The starting design is a 71-residue minibinder that lays two helices against its target, a YbaK/aminoacyl-tRNA synthetase-associated domain-containing protein from Candidatus Thorarchaeota. Every structure and effect described here comes from computation, with nothing measured.

Target: MDNNDLQNYIDENNIEAEILTMRGRVHSVEAASNELGVPPKRFIKTVVFLAKDEVVLAIVNGTDRASSKRIGKAIGILPPKLASPEEAFDLTGFEVGGTPPIAIKNAIVLIDPRVMEMTEVIGGGGTDRHLLRIKSEEIVKDTGAKIVRIRK

Starting binder: DEEEDKEQLDQVIEILKKYADNPKYIHYYLSLFVIYLDDAGFENNKKYKKKLKKFLKRIKSLGGKKVEIFV

In silico complex, binder last:
């Protein structure tokens, strides 16, 4: 899945969001912040974690670390491991570096309260050249995410 | 706790080692590595600094664009 599939999802579900096309590949919060002229604190990431029977999407600020221990505690499982690039692609349909905070099925979604402190955030937009501008509340509405501290 | 910090860093290192020849994957996980080093307070740790330097050379040798490092 790519930015076109994400756009179709946004349209089909009437989500208030905008996919941004970047000039080049986005490899860091700092690079994206400089290109858009937007403070680093507005950027989020969707990090894919795995336990045996659970896929967990951890949504945190782009400069925060998602804690395996806190994730496990939040949903009553042993601390999950970070997904490999193939595992993340197979389970989410999106390549790492473009994982969006919405449009992913069959996953437990957790969002850190620090993400909710910002009214509008910028996350993965389906590819490593696209970002998603979306209100933090739209993420919760779409995913039913549990708001719980998962950052270290 | 320090044990969780090292565990998560080691998970990222293992992924970086396995996927070092893919510029897109190495950039993404190197970004996580830098964030995890800073969060754990290990940015000046000799072992992890050496690992970081090695991975940065790998990206440069692949002809990719420079990775910006958060400090």
């Amino acid at each position: 899945m790519d930015n076109n599939d994400l756009q179709n999802y946004i349209d089909e579900n009437n989500i208030e969001a905008e996919i941004l096309t970047m000039r080049g590949r986005v490899h860091s919060v700092e690079a994206a912040s400089n290109e858009l002229g937007v403070p680093p604190k507005r950027f989020i990431k969707t990090v894919v974690f795995l336990a045996k029977d659970e896929v967990v999407l951890a949504i945190v600020n782009g400069t925060d670390r998602a804690s395996s221990k806190r994730i496990g505690k939040a949903i009553g499982i042993l601390p999950p491991k970070l997904a490999s690039p193939e595992e993340a692609f197979d389970l989410t349909g999106f390549e790492v570096g473009g994982t969006p905070p919405i449009a992913i099925k069959n996953a437990i979604v957790l969002i850190d309260p620090r993400v909710m402190e910002m009214t509008e955030v910028i996350g993965g937009g389906g590819t490593d050249r696209h970002l998603l501008r979306i209100k933090s509340e739209e993420i919760v509405k779409d995913t039913g995410a549990k708001i719980v501290r998962i950052r270290k | 706790d320090e044990e969780e910090d090292k565990e998560q860093l080691d998970q990222v290192i293992e992924i970086l080692k396995k996927y070092a020849d893919n510029p897109k994957y190495i950039h993404y996980y190197l970004s996580l590595f830098v964030i995890y080093l800073d969060d754990a307070g290990f940015e000046n740790n000799k072992k992890y600094k050496k690992k970081l330097k090695k991975f940065l050379k790998r990206i440069k040798s692949l002809g990719g664009k420079k990775v910006e490092i958060f400090v």

The binder's first helix begins with acidic residues that face the target's R65, K69 and K152, then runs past the target's L82. Its second helix sets tyrosines against the target's P85 and V96, while its tail reaches the target's S28. Each mutant is compared with the template, the best design so far.

## Mutant 1: D5Q

Binding after D5Q is predicted to be far worse than the template's. In the first helix, D5 forms salt bridges with the target's R65 and K152, which glutamine only grazes. The negative charge seems to be what this spot needs.

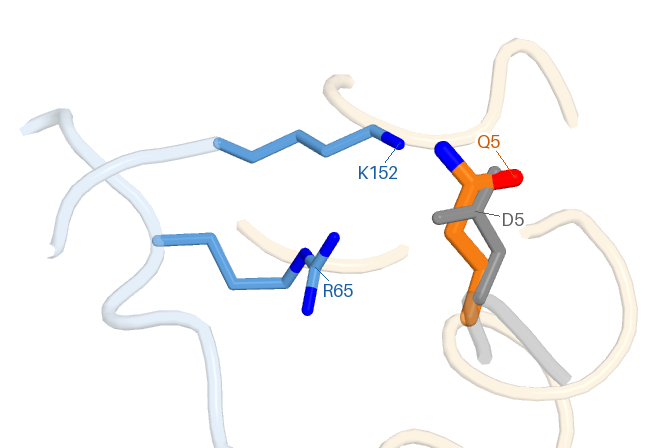
D5Q near the target's R65 and K152, with the old side chain gray, the new one orange and target residues blue. Only one of the repeated predictions is pictured each time, with dashes for its possible hydrogen bonds; the discussion ignores those that don't recur across predictions.

## Mutant 2: E4Y+Y36D

Predicted affinity after E4Y+Y36D stands far below the template's. E4 normally hydrogen-bonds to the target's S67 and the backbone of S68 and K69, while Y36, in the second helix, rests on the target's R65. The mutant has no reliable placement, and either edit could be responsible.

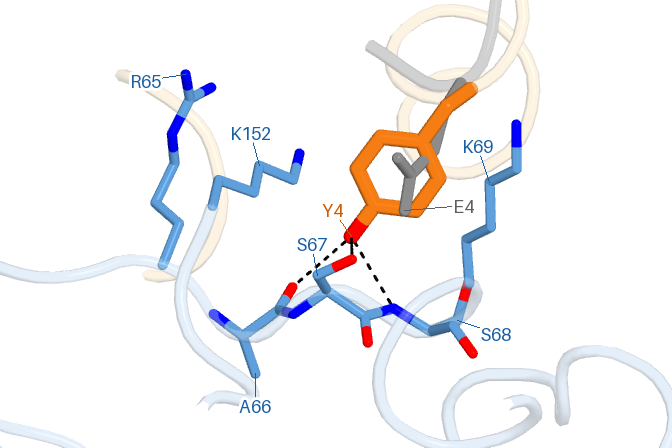
E4Y beside the target's R65, S67, S68 and K69.

## Mutant 3: F70M

Modeling F70M appears to leave binding about the same. This tail residue trades the target's S28 for its H27, and the binder's E68 and I69 settle against the target's S28 and V29. The tail seems able to rearrange at little cost.

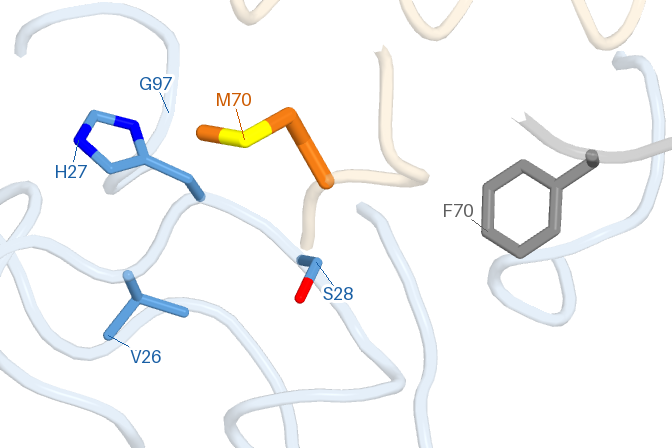
F70M near the target's H27 and S28, with the old binder laid onto the new pose.

## Mutant 4: E4D+E68R

Introducing E4D+E68R leaves predicted affinity essentially unchanged. The shorter aspartate still touches the target's K69 but gives up E4's hydrogen bonds, so keeping the charge may be enough here. In the tail, E68 has no steady partner, and arginine only brushes the target's H27 and S28.

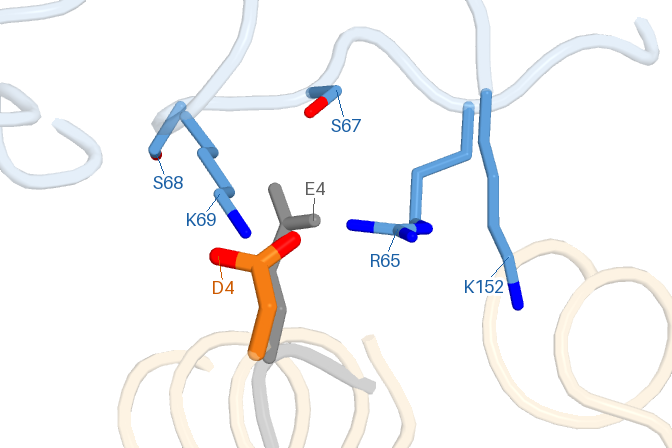
E4D beside the target's R65, S67 and K69.

## Mutant 5: E4W

With E4W, computed binding is much weaker than the template's. Tryptophan lies against the target's K69 and P79 without glutamate's hydrogen bonds, and the binder shifts. Its K24 gains a salt bridge to the target's E95, while its Y19 stops packing against the target's E86. A bulky, uncharged ring is probably a poor match for this basic patch.

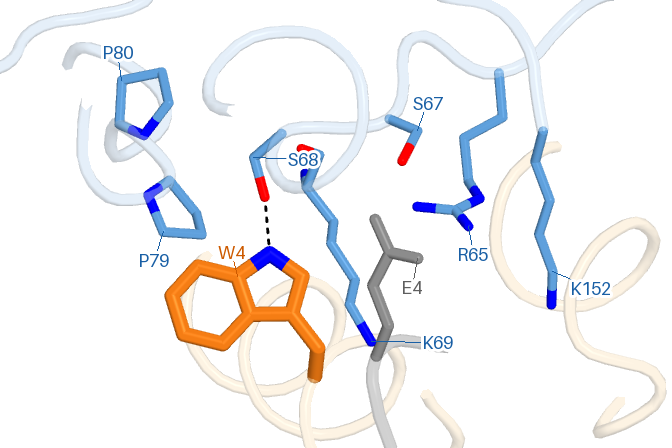
E4W near the target's S67, K69 and P79.

## Mutant 6: Q11E

Expected affinity after Q11E stands above the template's, and the edit is carried forward. Both side chains, midway along the first helix, lie against the target's K81 and hydrogen-bond to the backbone of L82. The unchanged contacts don't explain the gain, though a negative charge beside a lysine plausibly helps.

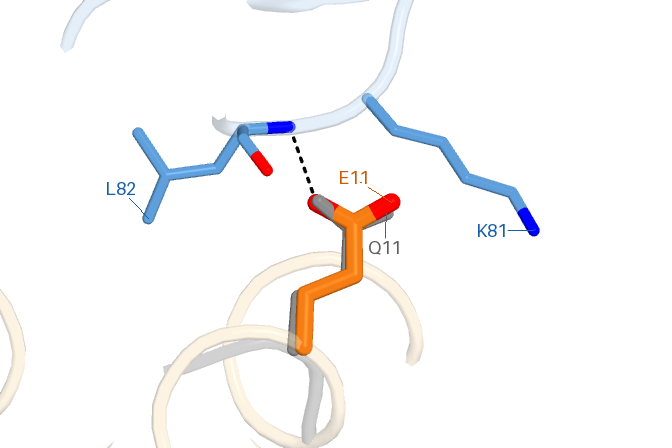
Q11E beside the target's K81 and L82.

## Mutant 7: I15A+E68D

The model for I15A+E68D points to severely impaired binding. In the updated template, I15 leans on the target's L82 and E68 on its S28. With both shortened, no dependable pose emerges. Lost hydrophobic contact is a reasonable suspect, but neither edit is tested alone.

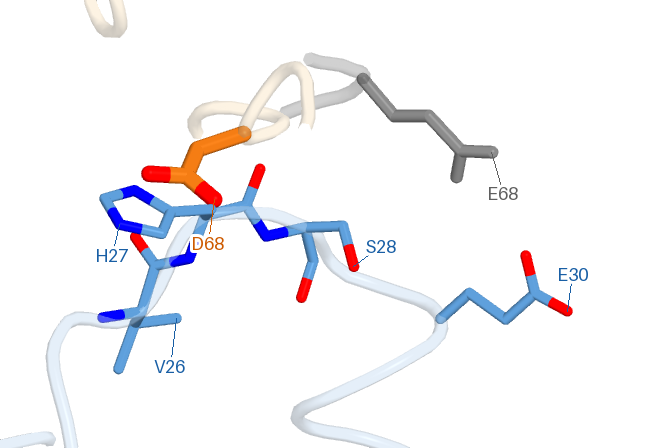
E68D near the target's H27, S28 and E30, with the mutant laid onto the earlier pose.

## Mutant 8: E4Q+Y25K

Introducing E4Q+Y25K sharply lowers predicted affinity, and the binder's position becomes uncertain. E4Q removes the charge beside the target's K69. Y25K removes a second-helix ring that covers the target's P85 and V96 and hydrogen-bonds to E95. Either loss could matter.

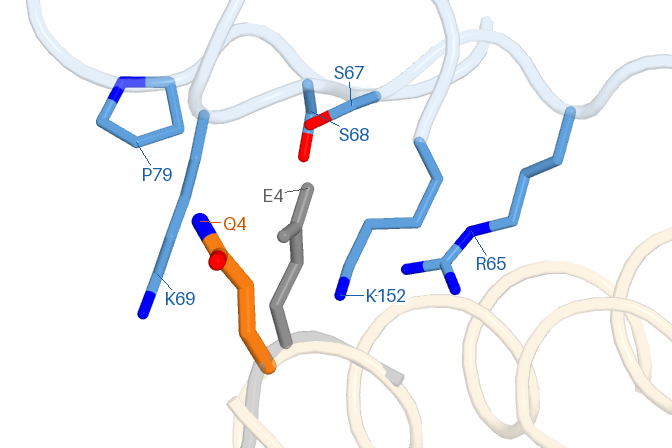
E4Q near the target's R65, S67 and K69, with the mutant laid onto the earlier pose.

## Mutant 9: K24Q+F70H

Modeled binding after K24Q+F70H is on par with the template's. Position 24, in the second helix, exchanges a salt bridge with the target's E95 for contact with D128 and a hydrogen bond to the V96 backbone. Position 70 leaves the target's G97 to touch its H27 and hydrogen-bond to the V26 backbone. Gains and losses may simply balance.

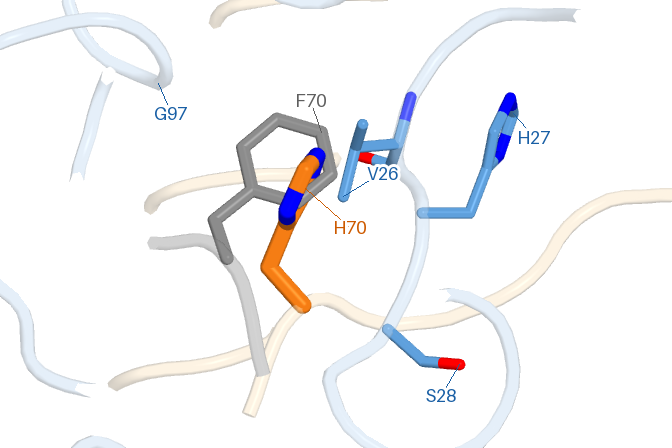
F70H among the target's V26, H27, S28 and G97.

## Mutant 10: D1R+L32R

Computed affinity after D1R+L32R falls far below the template's, with no trustworthy pose. D1R turns a salt bridge with the target's K69 into a likely repulsion. L32R puts a positive charge where the second helix packs against the target's K45 and L82. Both look unfavorable, and their effects can't be separated.

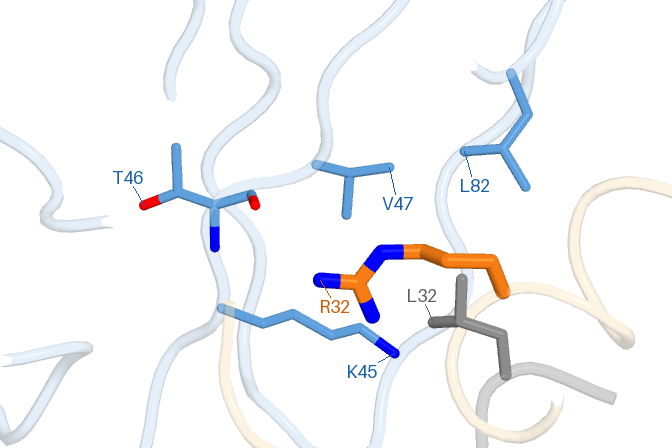
L32R near the target's K45, V47 and L82.

## Mutant 11: I69K

In the model, I69K appears to make little difference to binding. The tail's I69 touches the target's V29 and makes a backbone hydrogen bond with S28, whereas lysine finds no lasting partner. Those contacts seem dispensable.

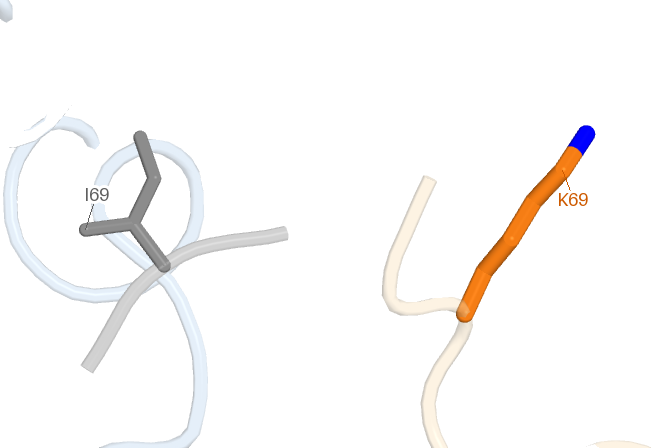
I69K, with the old binder laid onto the new pose and no target residue close enough to draw.

## Mutant 12: L32V+I69S

Introducing L32V+I69S greatly reduces expected affinity. Valine keeps contact with the target's L82 but no longer reaches K45, and serine lets go of the target's S28 and V29. The binder's Y29 also stops packing on the target's L82 and V96. Since I69K sheds the same tail contacts harmlessly, L32V is the likelier cause, though it isn't isolated.

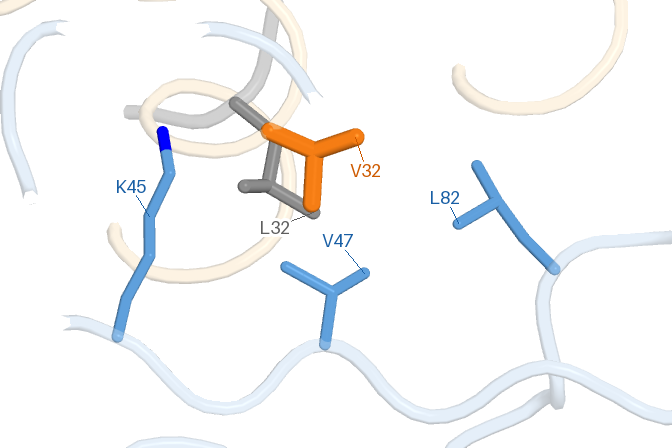
L32V near the target's K45, V47 and L82.

## Mutant 13: E4W+I69H

Binding after E4W+I69H is predicted to be far poorer than the template's, and the complex doesn't settle. The edits replace E4, with its hydrogen bonds around the target's S67, and I69, which sits on the target's V29. E4W was damaging alone, so it may be sufficient here.

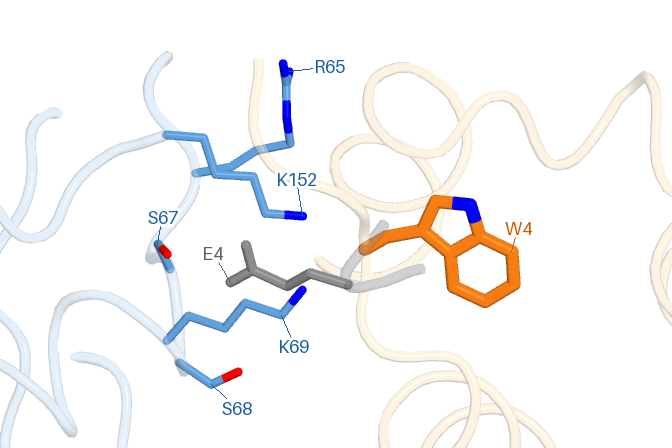
E4W beside the target's R65, S67 and K69.

## Mutant 14: D39S+I59L

Predicted affinity after D39S+I59L rises above the template's, and both edits are kept. In the second helix, D39 touches the target's K152 and forms a salt bridge with R65, while serine just rests against R65. The binder's E4 gains a salt bridge to K152, perhaps because a competing acid is gone. Position 59, in the third helix, has no steady target contact either way, but I59L may still contribute.

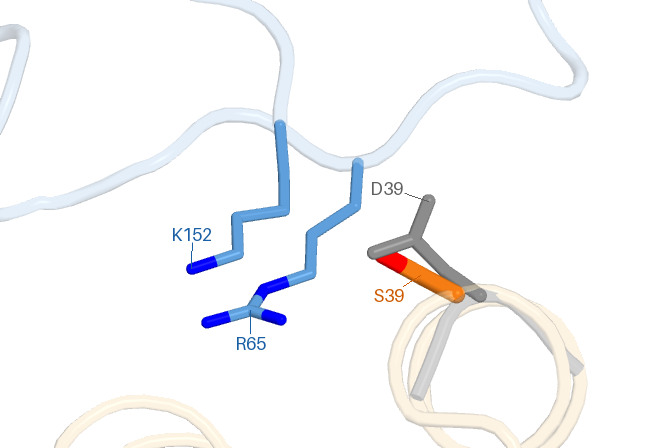
D39S near the target's R65 and K152.

## Mutant 15: I35F

Modeling I35F suggests a major loss of binding. From the second helix, I35 fits against the target's T63, D64 and R65. Phenylalanine yields no convincing pose, probably because its ring is too large for the space beside that loop.

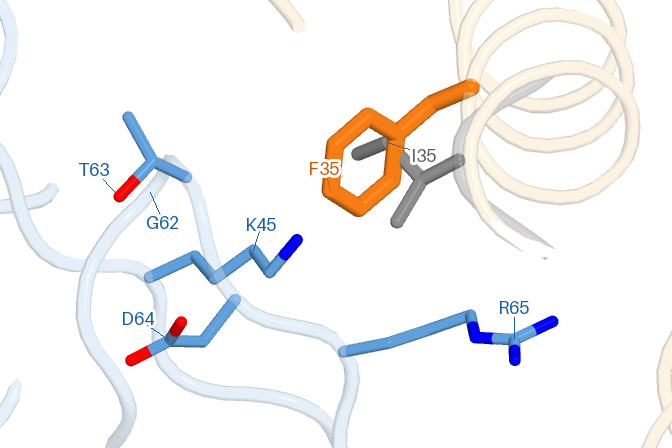
I35F beside the target's T63, D64 and R65.

## Mutant 16: D38E+F42K

Introducing D38E+F42K raises computed affinity, and the pair joins the template. Position 38 lies in the second helix and 42 in the following loop, and neither holds a steady target contact before or after. Elsewhere, the binder's V12 meets the target's L82 and its K65 meets the target's H27. The effect looks indirect, and its source is unclear.

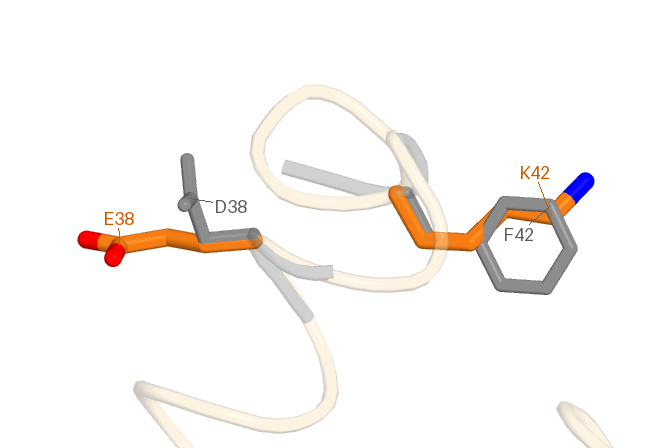
D38E+F42K, with no target residue close enough to draw.

## Mutant 17: K24Y+Y29R

Expected binding after K24Y+Y29R is far worse than the template's, with no reliable pose. K24 now only skims the target's E95 and D128. Y29, in the second helix, packs against the target's L82, P85 and V96 and hydrogen-bonds to the A83 backbone. Arginine on that hydrophobic surface is the more plausible problem, although K24Y could share the blame.

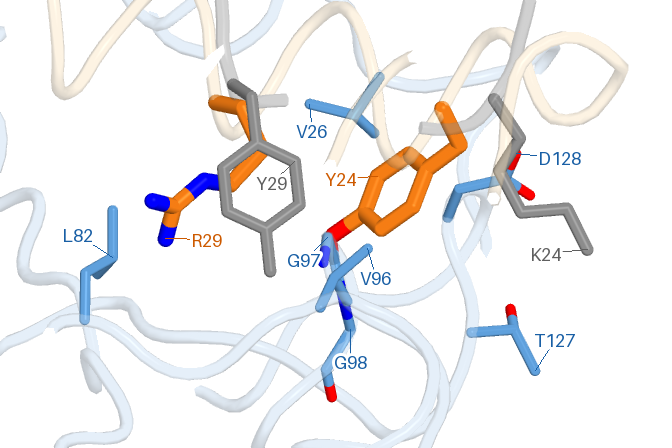
K24Y+Y29R near the target's L82, V96 and D128, with the mutant laid onto the earlier pose.

## Mutant 18: E4D+Q8L

Modeled affinity after E4D+Q8L stands far below the template's. Aspartate keeps a salt bridge with the target's R65 but loses E4's link to K152. One turn along, Q8 hydrogen-bonds to the target's R65 and the backbone of A66 and S68, whereas leucine merely touches R65. The binder's V12 also leaves the target's L82. E4D was tolerated in an earlier pairing, which points toward Q8L without proving it.

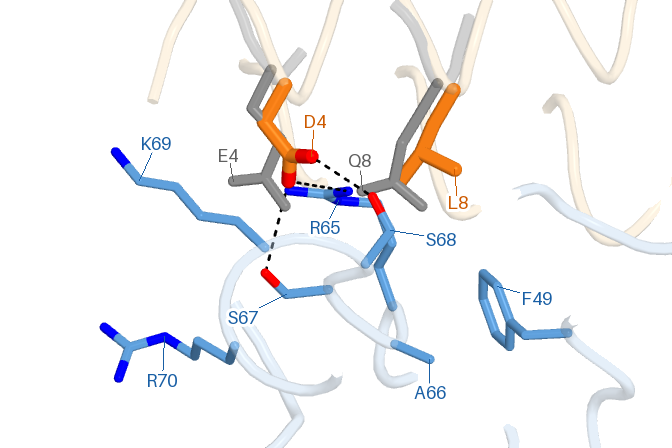
E4D+Q8L among the target's R65, A66, S67, S68 and K69.

## What this target wants

The best design is mutant 16, which carries Q11E+D38E+D39S+F42K+I59L. Its interface is confidently modeled, and it is predicted to bind far better than the start.

Final binder: DEEEDKEQLDEVIEILKKYADNPKYIHYYLSLFVIYLESAGKENNKKYKKKLKKFLKRLKSLGGKKVEIFV

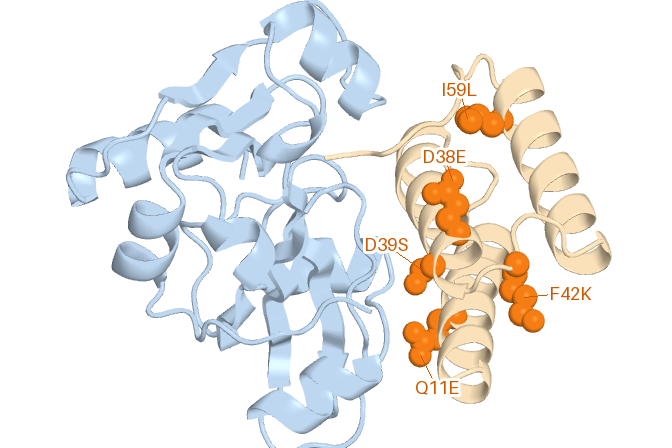
The final complex, with the target pale blue, the binder pale orange and side chains that differ from the start as orange spheres.

The predictions favor acids on the binder's first helix, facing the target's basic residues. D5 and E4 serve the target's R65, K69 and K152, and E11 sits beside its K81. Q8 appears useful for hydrogen bonds to the target's backbone. Not every acid is needed, since the final design does well with serine at 39.

They also favor well-fitted hydrophobic side chains: I15, L32 and the rings of Y25 and Y29 across the target's L82, P85 and V96, and I35 against its T63 to R65 loop. Only I35 is tested alone, so the others are less certain. The binder's tail, from 68 to 70, tolerates varied side chains.

The modeled results argue against removing the charge at binder positions 4 or 5, putting a bulky ring at 4 or 35, and, more tentatively, shrinking the hydrophobic contacts or replacing them with positive charges.